# Fitting an antibody to the charged face of a helix-turn-helix protein

How does an antibody hold a surface where positive and negative side chains sit close together, interrupted by small nonpolar residues and an exposed turn of backbone? A charge that suits one neighbor may repel the next. That is the problem posed by this site on a helix-turn-helix protein from Actinomycetes.

Target sequence: MVAPLSRASKTFGERVRAERAVLGASQEELAEGTGLHWTTIGKIERGERNLSLHNIVRIAAGLGVNPGDLVADLSDDDLPERPPTVSGIERLKMLREQQGR

Starting antibody Fv, heavy and light variable domains: VH: QVQLVESGGGVVRPGRSLRLSCAASGFTFSEYHMNWVRQAPGKGLEWVAYILNGENRKYYRDSVKGRFTISRDDSKNTLYLQMNSLRTEDTAVYYCARLTLFTLSPSSDGLSMDVWGLGTTVTVSS VL: DIVMTQSPLSLSVTPGEPASISCRSSQSLLRSNGVNNLDWYLQKPGHSPQLLIYLGSNRFSGVPDRFSGSGSGTEYTLKISRVEAEDVGVYYCMQLFGATITFGQGTKLEIK

Folding the sequences together gives this model.
């Protein structure tokens, strides 16, 4: 069984599937409306793809929704663990805290 | 023992407000889309609004848009309908219904109302 | 909005006889993959509605096999092969398409 790439991809895919179901549309119809292959739509809905910004915008347009709604409330905690690059991350953190970010 | 119980109905004059509640039990409320459907006395069913889970996407019938607000509190397993500027035409029994995604195959699915509450009565009269 | 038109609006049936209820939509409810976005609901006297058939022809859990849904596109039919006393009530077709939900007017089924 293929697992989602991340909680972010899983959440995005679930939102895409819900909005498509709201339209009463098939994966093939969404694929036609977005210029993607329908098997790609299936993978997206299952969280198996890490999408480009262009594809996020195309999917949102095909669904007739704001792309912000599909990515709302995602955070770094929803991404796979990354190898630490401690000095860069700590410096960004210090700069944000100095500015109240 | 999946159950939906509506409350908050009553008799009010036109232009007033009411808030309906729907208490859910027997399932993981936060995982389901939810719906309000109404039925005027002696009339058929009429969709009012639905709300998707996990995000604040909300859909309304045109005649209530701007007057009614659907919302949910997943920590309380409760669906709400705030009804402002009520009209006599809003007189009905209001049903809470779970809007469940049914999958026939990986590419084929749809939304249906598989669990309904008992309804709460709203009467708007002078 | 998609208009859903049921016929007949009222039906009297002798127990054990078949019944047929039609639903016509103002637009096609058929998807390109062959799925029909059409549900059937029953509201028994004094009760809230209950799901019978979803996505054109699929019986919901616990619904007797004497109920069947058929049709495609703009024409749909609910059939009851042998009507029983417990089948009394109002039958509604319903669609969810383009983000809106529309019900038919209802068909009242009575026993002669």

Every structure here is computed, and every statement about binding comes from a predicted assessment of the interface rather than a measurement. Antibody residues are labeled heavy or light and numbered sequentially along each chain. Each candidate is made from the best design so far and compared with it.

## Heavy L111→V

With heavy L111→V, computed binding goes down. The leucine, in CDR-H3, rests against target A21 and V22. Valine is one carbon shorter and may not reach this nonpolar patch, although the candidate has no reliable pose in which to check. The leucine stays.

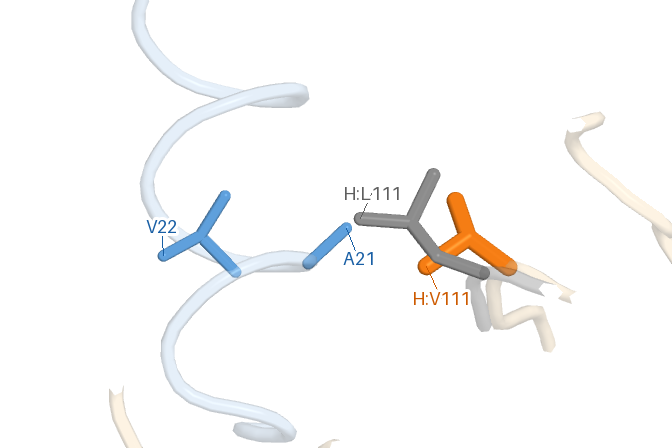
Heavy L111→V laid onto the earlier design's pose near target A21 and V22, with the old side chain gray, the new one orange and target residues blue. Throughout, dashed lines are the polar contacts of just the one model drawn; the text follows the consensus of the predictions, so the two can differ.

## Light R31→L/S32→D

Light R31→L/S32→D scores below the starting design and is set aside. In CDR-L1, light R31 hydrogen-bonds to the backbone of target G24 and lies along target G24, A25 and S26. Light S32 meets target E29 through packing and a backbone hydrogen bond.

Leucine cannot make a side-chain hydrogen bond, and aspartate would put an acid beside an acid. Either could matter, but the new pose is too uncertain to say.

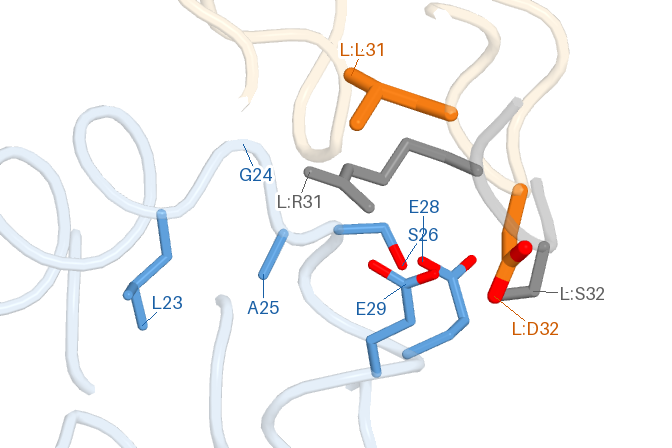
Light R31→L/S32→D with target L23, G24, A25, S26, E28 and E29.

## Heavy Y50→D / light R31→Q

The calculation disfavors heavy Y50→D / light R31→Q, so the starting design stands. Heavy Y50, in CDR-H2, sits against target V22, a nonpolar partner poorly suited to aspartate. Glutamine at light 31 can still donate hydrogen bonds, but lacks arginine's length and charge. With two edits and no dependable pose, neither can be singled out.

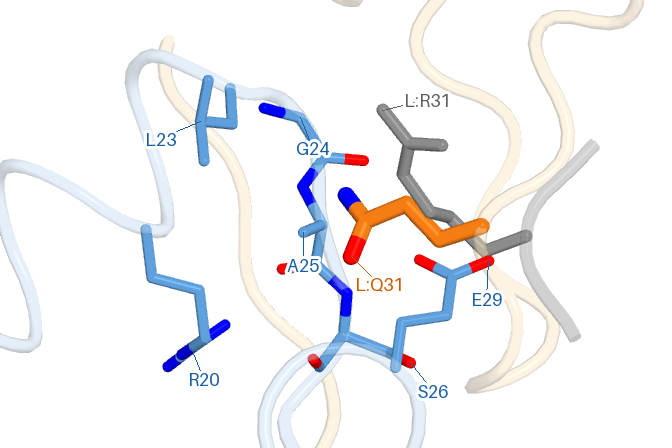
Light R31→Q laid onto the earlier design's pose, with target R20, L23, G24, A25, S26 and E29.

## Light N58→K

Predicted binding is essentially unchanged by light N58→K. Neither residue at this CDR-L2 position keeps contact with the target, which probably explains the indifference. Elsewhere, light N33 and N37 lose their contacts with the target's turn at no evident cost. The edit is not kept.

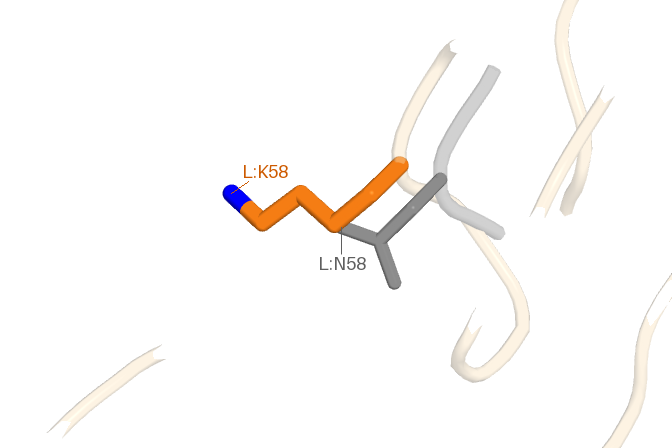
Light N58→K, with no target residue close enough to draw.

## Light A99→R

Computed binding goes up sharply with light A99→R. The alanine, in CDR-L3, offers only a backbone-to-backbone hydrogen bond with target V22. Arginine preserves it, lies against target V22 and L23, forms a salt bridge with target E19 and hydrogen-bonds to the backbone of target L63.

The whole side chain seems useful: its hydrocarbon stem covers nonpolar surface while its charged tip reaches oxygen atoms beyond. That apparently outweighs a few losses, including the contacts of heavy L52 and Y59 with target V22. This becomes the best design so far.

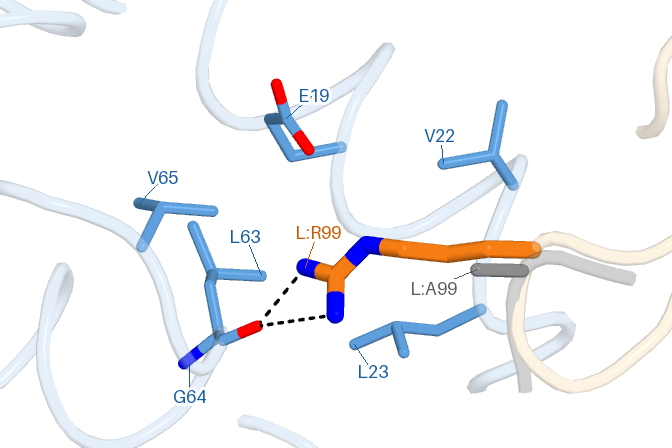
Light A99→R with target E19, V22, L23, L63, G64 and V65.

## Heavy L101→F / light G98→N

Heavy L101→F / light G98→N improves predicted binding, and both edits carry forward. In CDR-H3, heavy L101 touches only target R17, whereas phenylalanine spans target R17, A18 and A21. Light N98 simply keeps glycine's backbone hydrogen bond with target L23.

The ring's broader coverage of the helix is a plausible cause, but this pair does not isolate it. Other contacts also shift, with heavy S107 meeting target Q27 and W38, and heavy L111 leaving target V22.

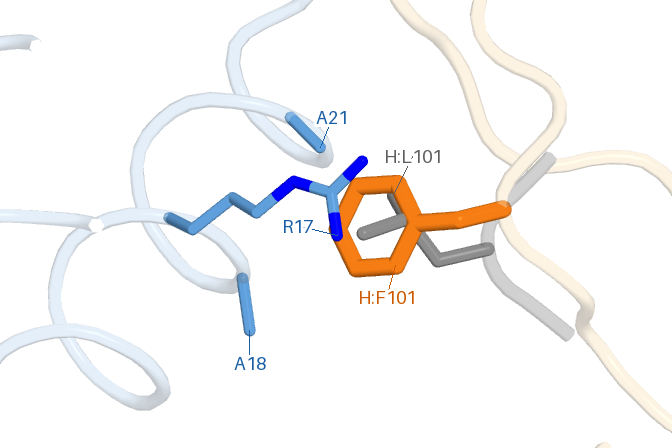
Heavy L101→F with target R17, A18 and A21.

## Heavy Y59→R

Heavy Y59→R scores about level with the best design so far and is not adopted. The CDR-H2 tyrosine hydrogen-bonds to target E19, while arginine finds no lasting partner despite its complementary charge. That bond may be dispensable, or its loss may be offset as light R99 regains contact with target V22.

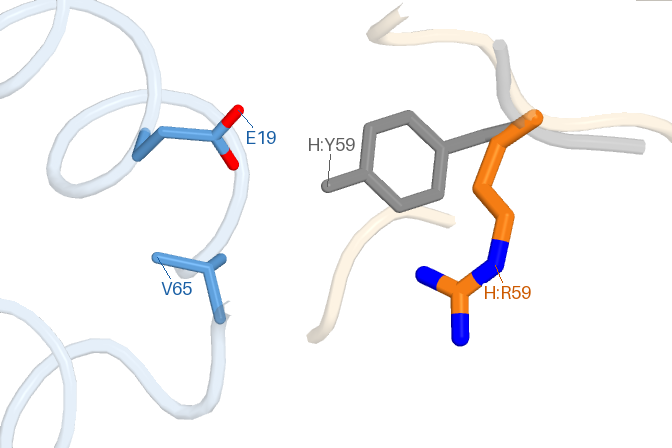
Heavy Y59→R with target E19 and V65.

## Light R31→N/L96→N

The candidate with light R31→N/L96→N is expected to be a much weaker binder and is dropped. Asparagine at light 31 retains the hydrogen bond to the backbone of target G24, but loses arginine's packing against target A25 and S26. In CDR-L3, light L96 rests on target V22, while its polar replacement only grazes target A21 and V22. Reduced packing at both positions could account for the fall.

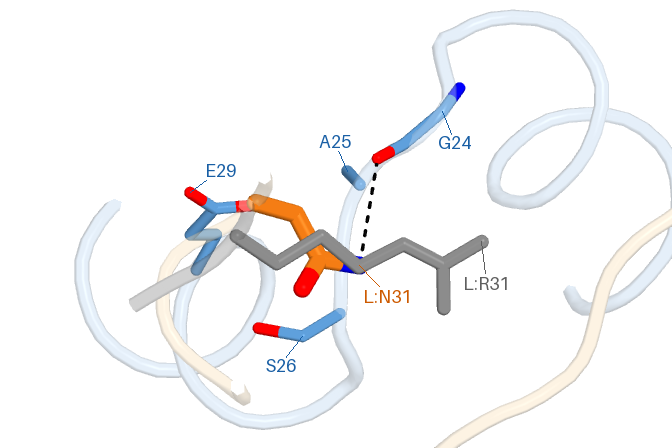
Light R31→N with target G24, A25, S26 and E29.

## Heavy F101→L / light R99→G

Heavy F101→L / light R99→G sends computed binding far down, and neither edit is kept. Leucine at heavy 101 touches target R17 but gives up target A18 and A21. Glycine at light 99 preserves the backbone bond to target V22, but has no side chain to reach target L23 or L63. Heavy L52 and Y59 return to target V22, which evidently does not compensate.

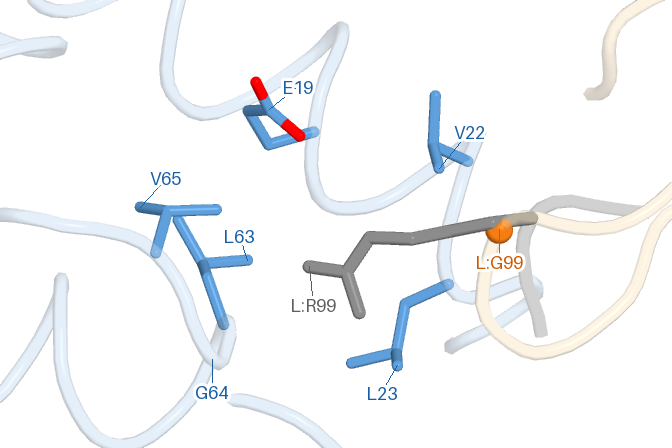
Light R99→G with target E19, V22, L23, L63, G64 and V65.

## Light N98→M

Light N98→M leaves predicted binding about where it is, so asparagine stays. Methionine keeps the backbone hydrogen bond with target L23 and adds packing against that residue, without a clear benefit. Glycine, asparagine and methionine all make the same bond, suggesting that this position works mainly through its backbone.

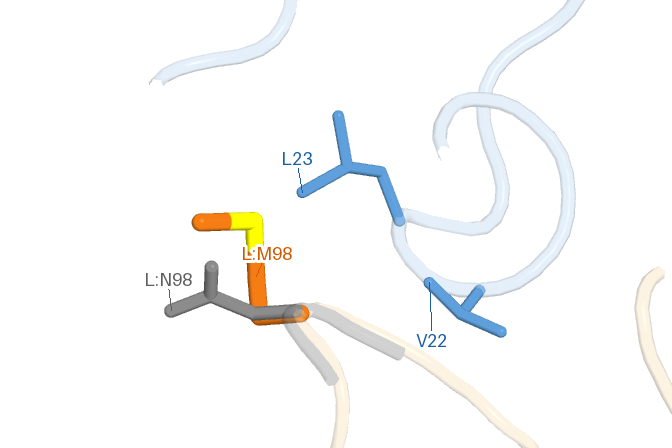
Light N98→M with target V22 and L23.

## Light R99→I

Predicted binding is reduced by light R99→I. The backbone bond to target V22 survives, but the contact with target L23 and the hydrogen bond to the backbone of target L63 disappear. Isoleucine is shorter and has no polar tip, so nonpolar bulk alone seems insufficient here. Arginine is retained.

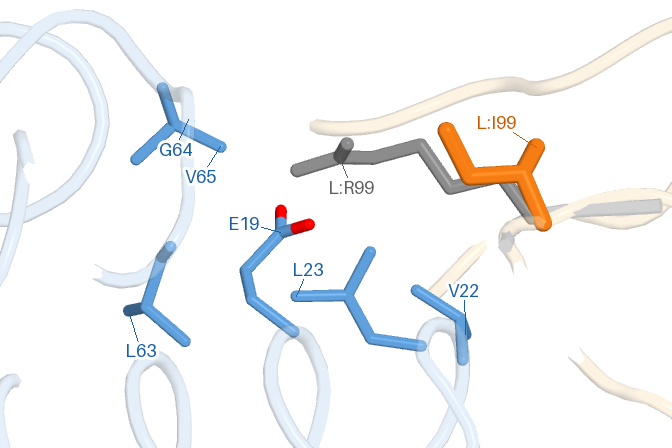
Light R99→I with target E19, V22, L23, L63, G64 and V65.

## Heavy D109→G / light R31→G

Heavy D109→G / light R31→G is strongly disfavored by the calculation and goes no further. Heavy D109, in CDR-H3, forms salt bridges with target R17 and R20, while light R31 holds the turn from target G24 to S26. Neither glycine maintains a target contact.

Heavy T103 and P106 also lose hydrogen bonds, to target R17 and Q27 respectively, perhaps because glycine loosens CDR-H3. How the cost divides between the edits is unknown.

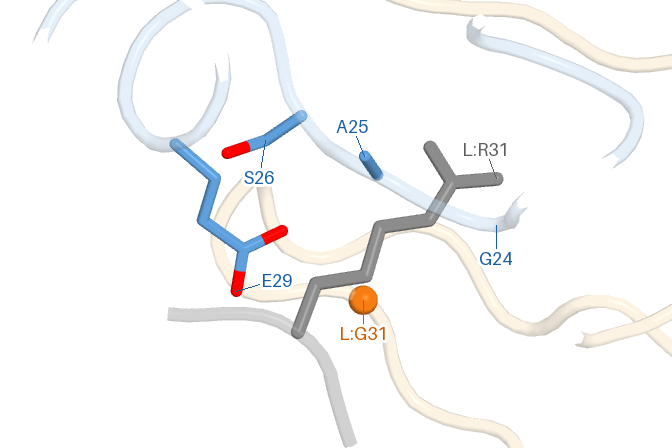
Light R31→G with target G24, A25, S26 and E29.

## Heavy E55→S / light N33→D

With heavy E55→S / light N33→D, the antibody is expected to be a stronger binder, and it becomes the best design so far. Heavy E55, in CDR-H2, touches target R15 but sits near the like charge of target E19. Serine keeps the contact and removes that likely repulsion.

In CDR-L1, light N33 only brushes target S26 and E28, whereas aspartate settles against target S26. Neighboring light S32 gains hydrogen bonds to both. The benefit could come from either edit or from the two together.

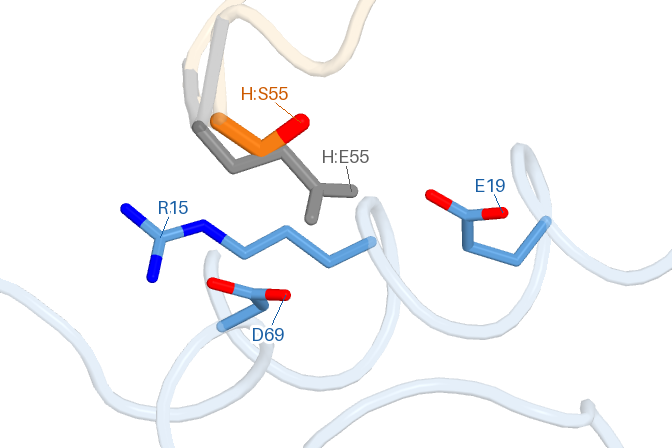
Heavy E55→S with target R15, E19 and D69.

## Heavy R57→E / light N37→Y

Heavy R57→E / light N37→Y scores far below the best design so far and is discarded. Heavy R57, in CDR-H2, forms salt bridges with target E19 and D69 and touches target V65. Glutamate remains beside both acids, presumably turning attraction into repulsion. In CDR-L1, tyrosine loses the hydrogen bond from light N37 to the backbone of target G24 and finds no steady substitute, so it may share the blame.

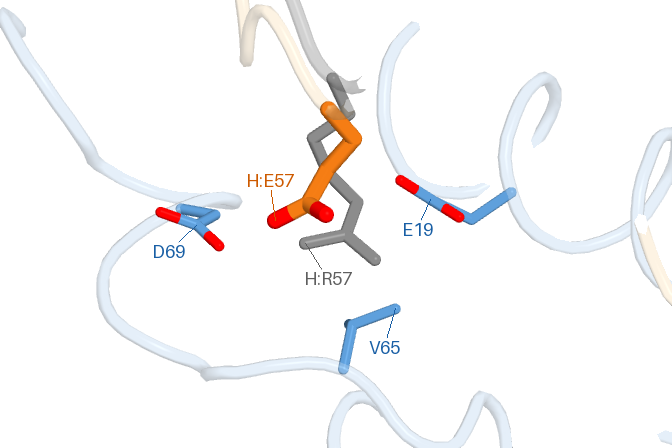
Heavy R57→E with target E19, V65 and D69.

## Light R31→N

On its own, light R31→N lowers computed binding. In this background arginine lies across target G24, A25 and S26, while asparagine touches only target S26. Light S32 also loses its hydrogen bond to target E28. Arginine's coverage of the turn seems worth its proximity to positively charged target R20, and it stays.

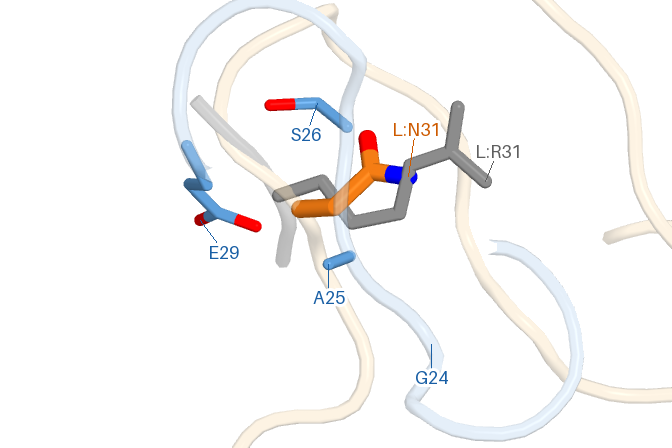
Light R31→N with target G24, A25, S26 and E29.

## The resulting design

The best design overall combines heavy E55→S/L101→F with light N33→D/G98→N/A99→R. Its predicted binding is far better than that of the start, and its interface is modeled with confidence.

Final sequence: VH: QVQLVESGGGVVRPGRSLRLSCAASGFTFSEYHMNWVRQAPGKGLEWVAYILNGSNRKYYRDSVKGRFTISRDDSKNTLYLQMNSLRTEDTAVYYCARLTFFTLSPSSDGLSMDVWGLGTTVTVSS VL: DIVMTQSPLSLSVTPGEPASISCRSSQSLLRSDGVNNLDWYLQKPGHSPQLLIYLGSNRFSGVPDRFSGSGSGTEYTLKISRVEAEDVGVYYCMQLFNRTITFGQGTKLEIK

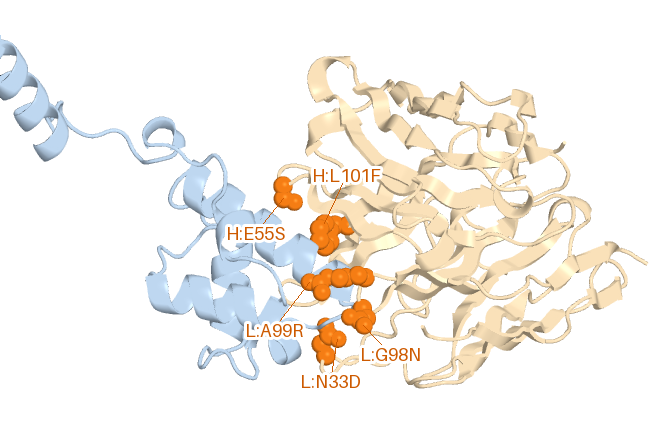
The whole final complex, with the target pale blue, the antibody pale orange and side chains that differ from the start as orange spheres.

## What this target wants from a binder

The predictions favor charges matched to their local surroundings. The clearest case is arginine at light 99, which covers target V22 and L23, reaches the backbone of target L63 and, in some models, pairs with target E19. Paired edits also support arginine at heavy 57 facing target E19 and D69, aspartate at heavy 109 facing target R17 and R20, and a small neutral residue at heavy 55.

Around target A18, A21 and V22, the calculations favor sizable nonpolar or aromatic side chains: leucine at heavy 111 and, on evidence from paired edits, heavy F101, heavy Y50 and light L96. Along the turn from target G24 to S26, they prefer a long arginine at light 31, accompanied by small polar residues at light 32, 33 and 37. Light 58, light 98 and heavy 59 tolerate the single edits tried.

The predictions argue against shortening the arginines at light 31 and 99, putting smaller or polar side chains against the nonpolar patch, stripping contact residues down to glycine, or placing an acid beside target E19 and D69.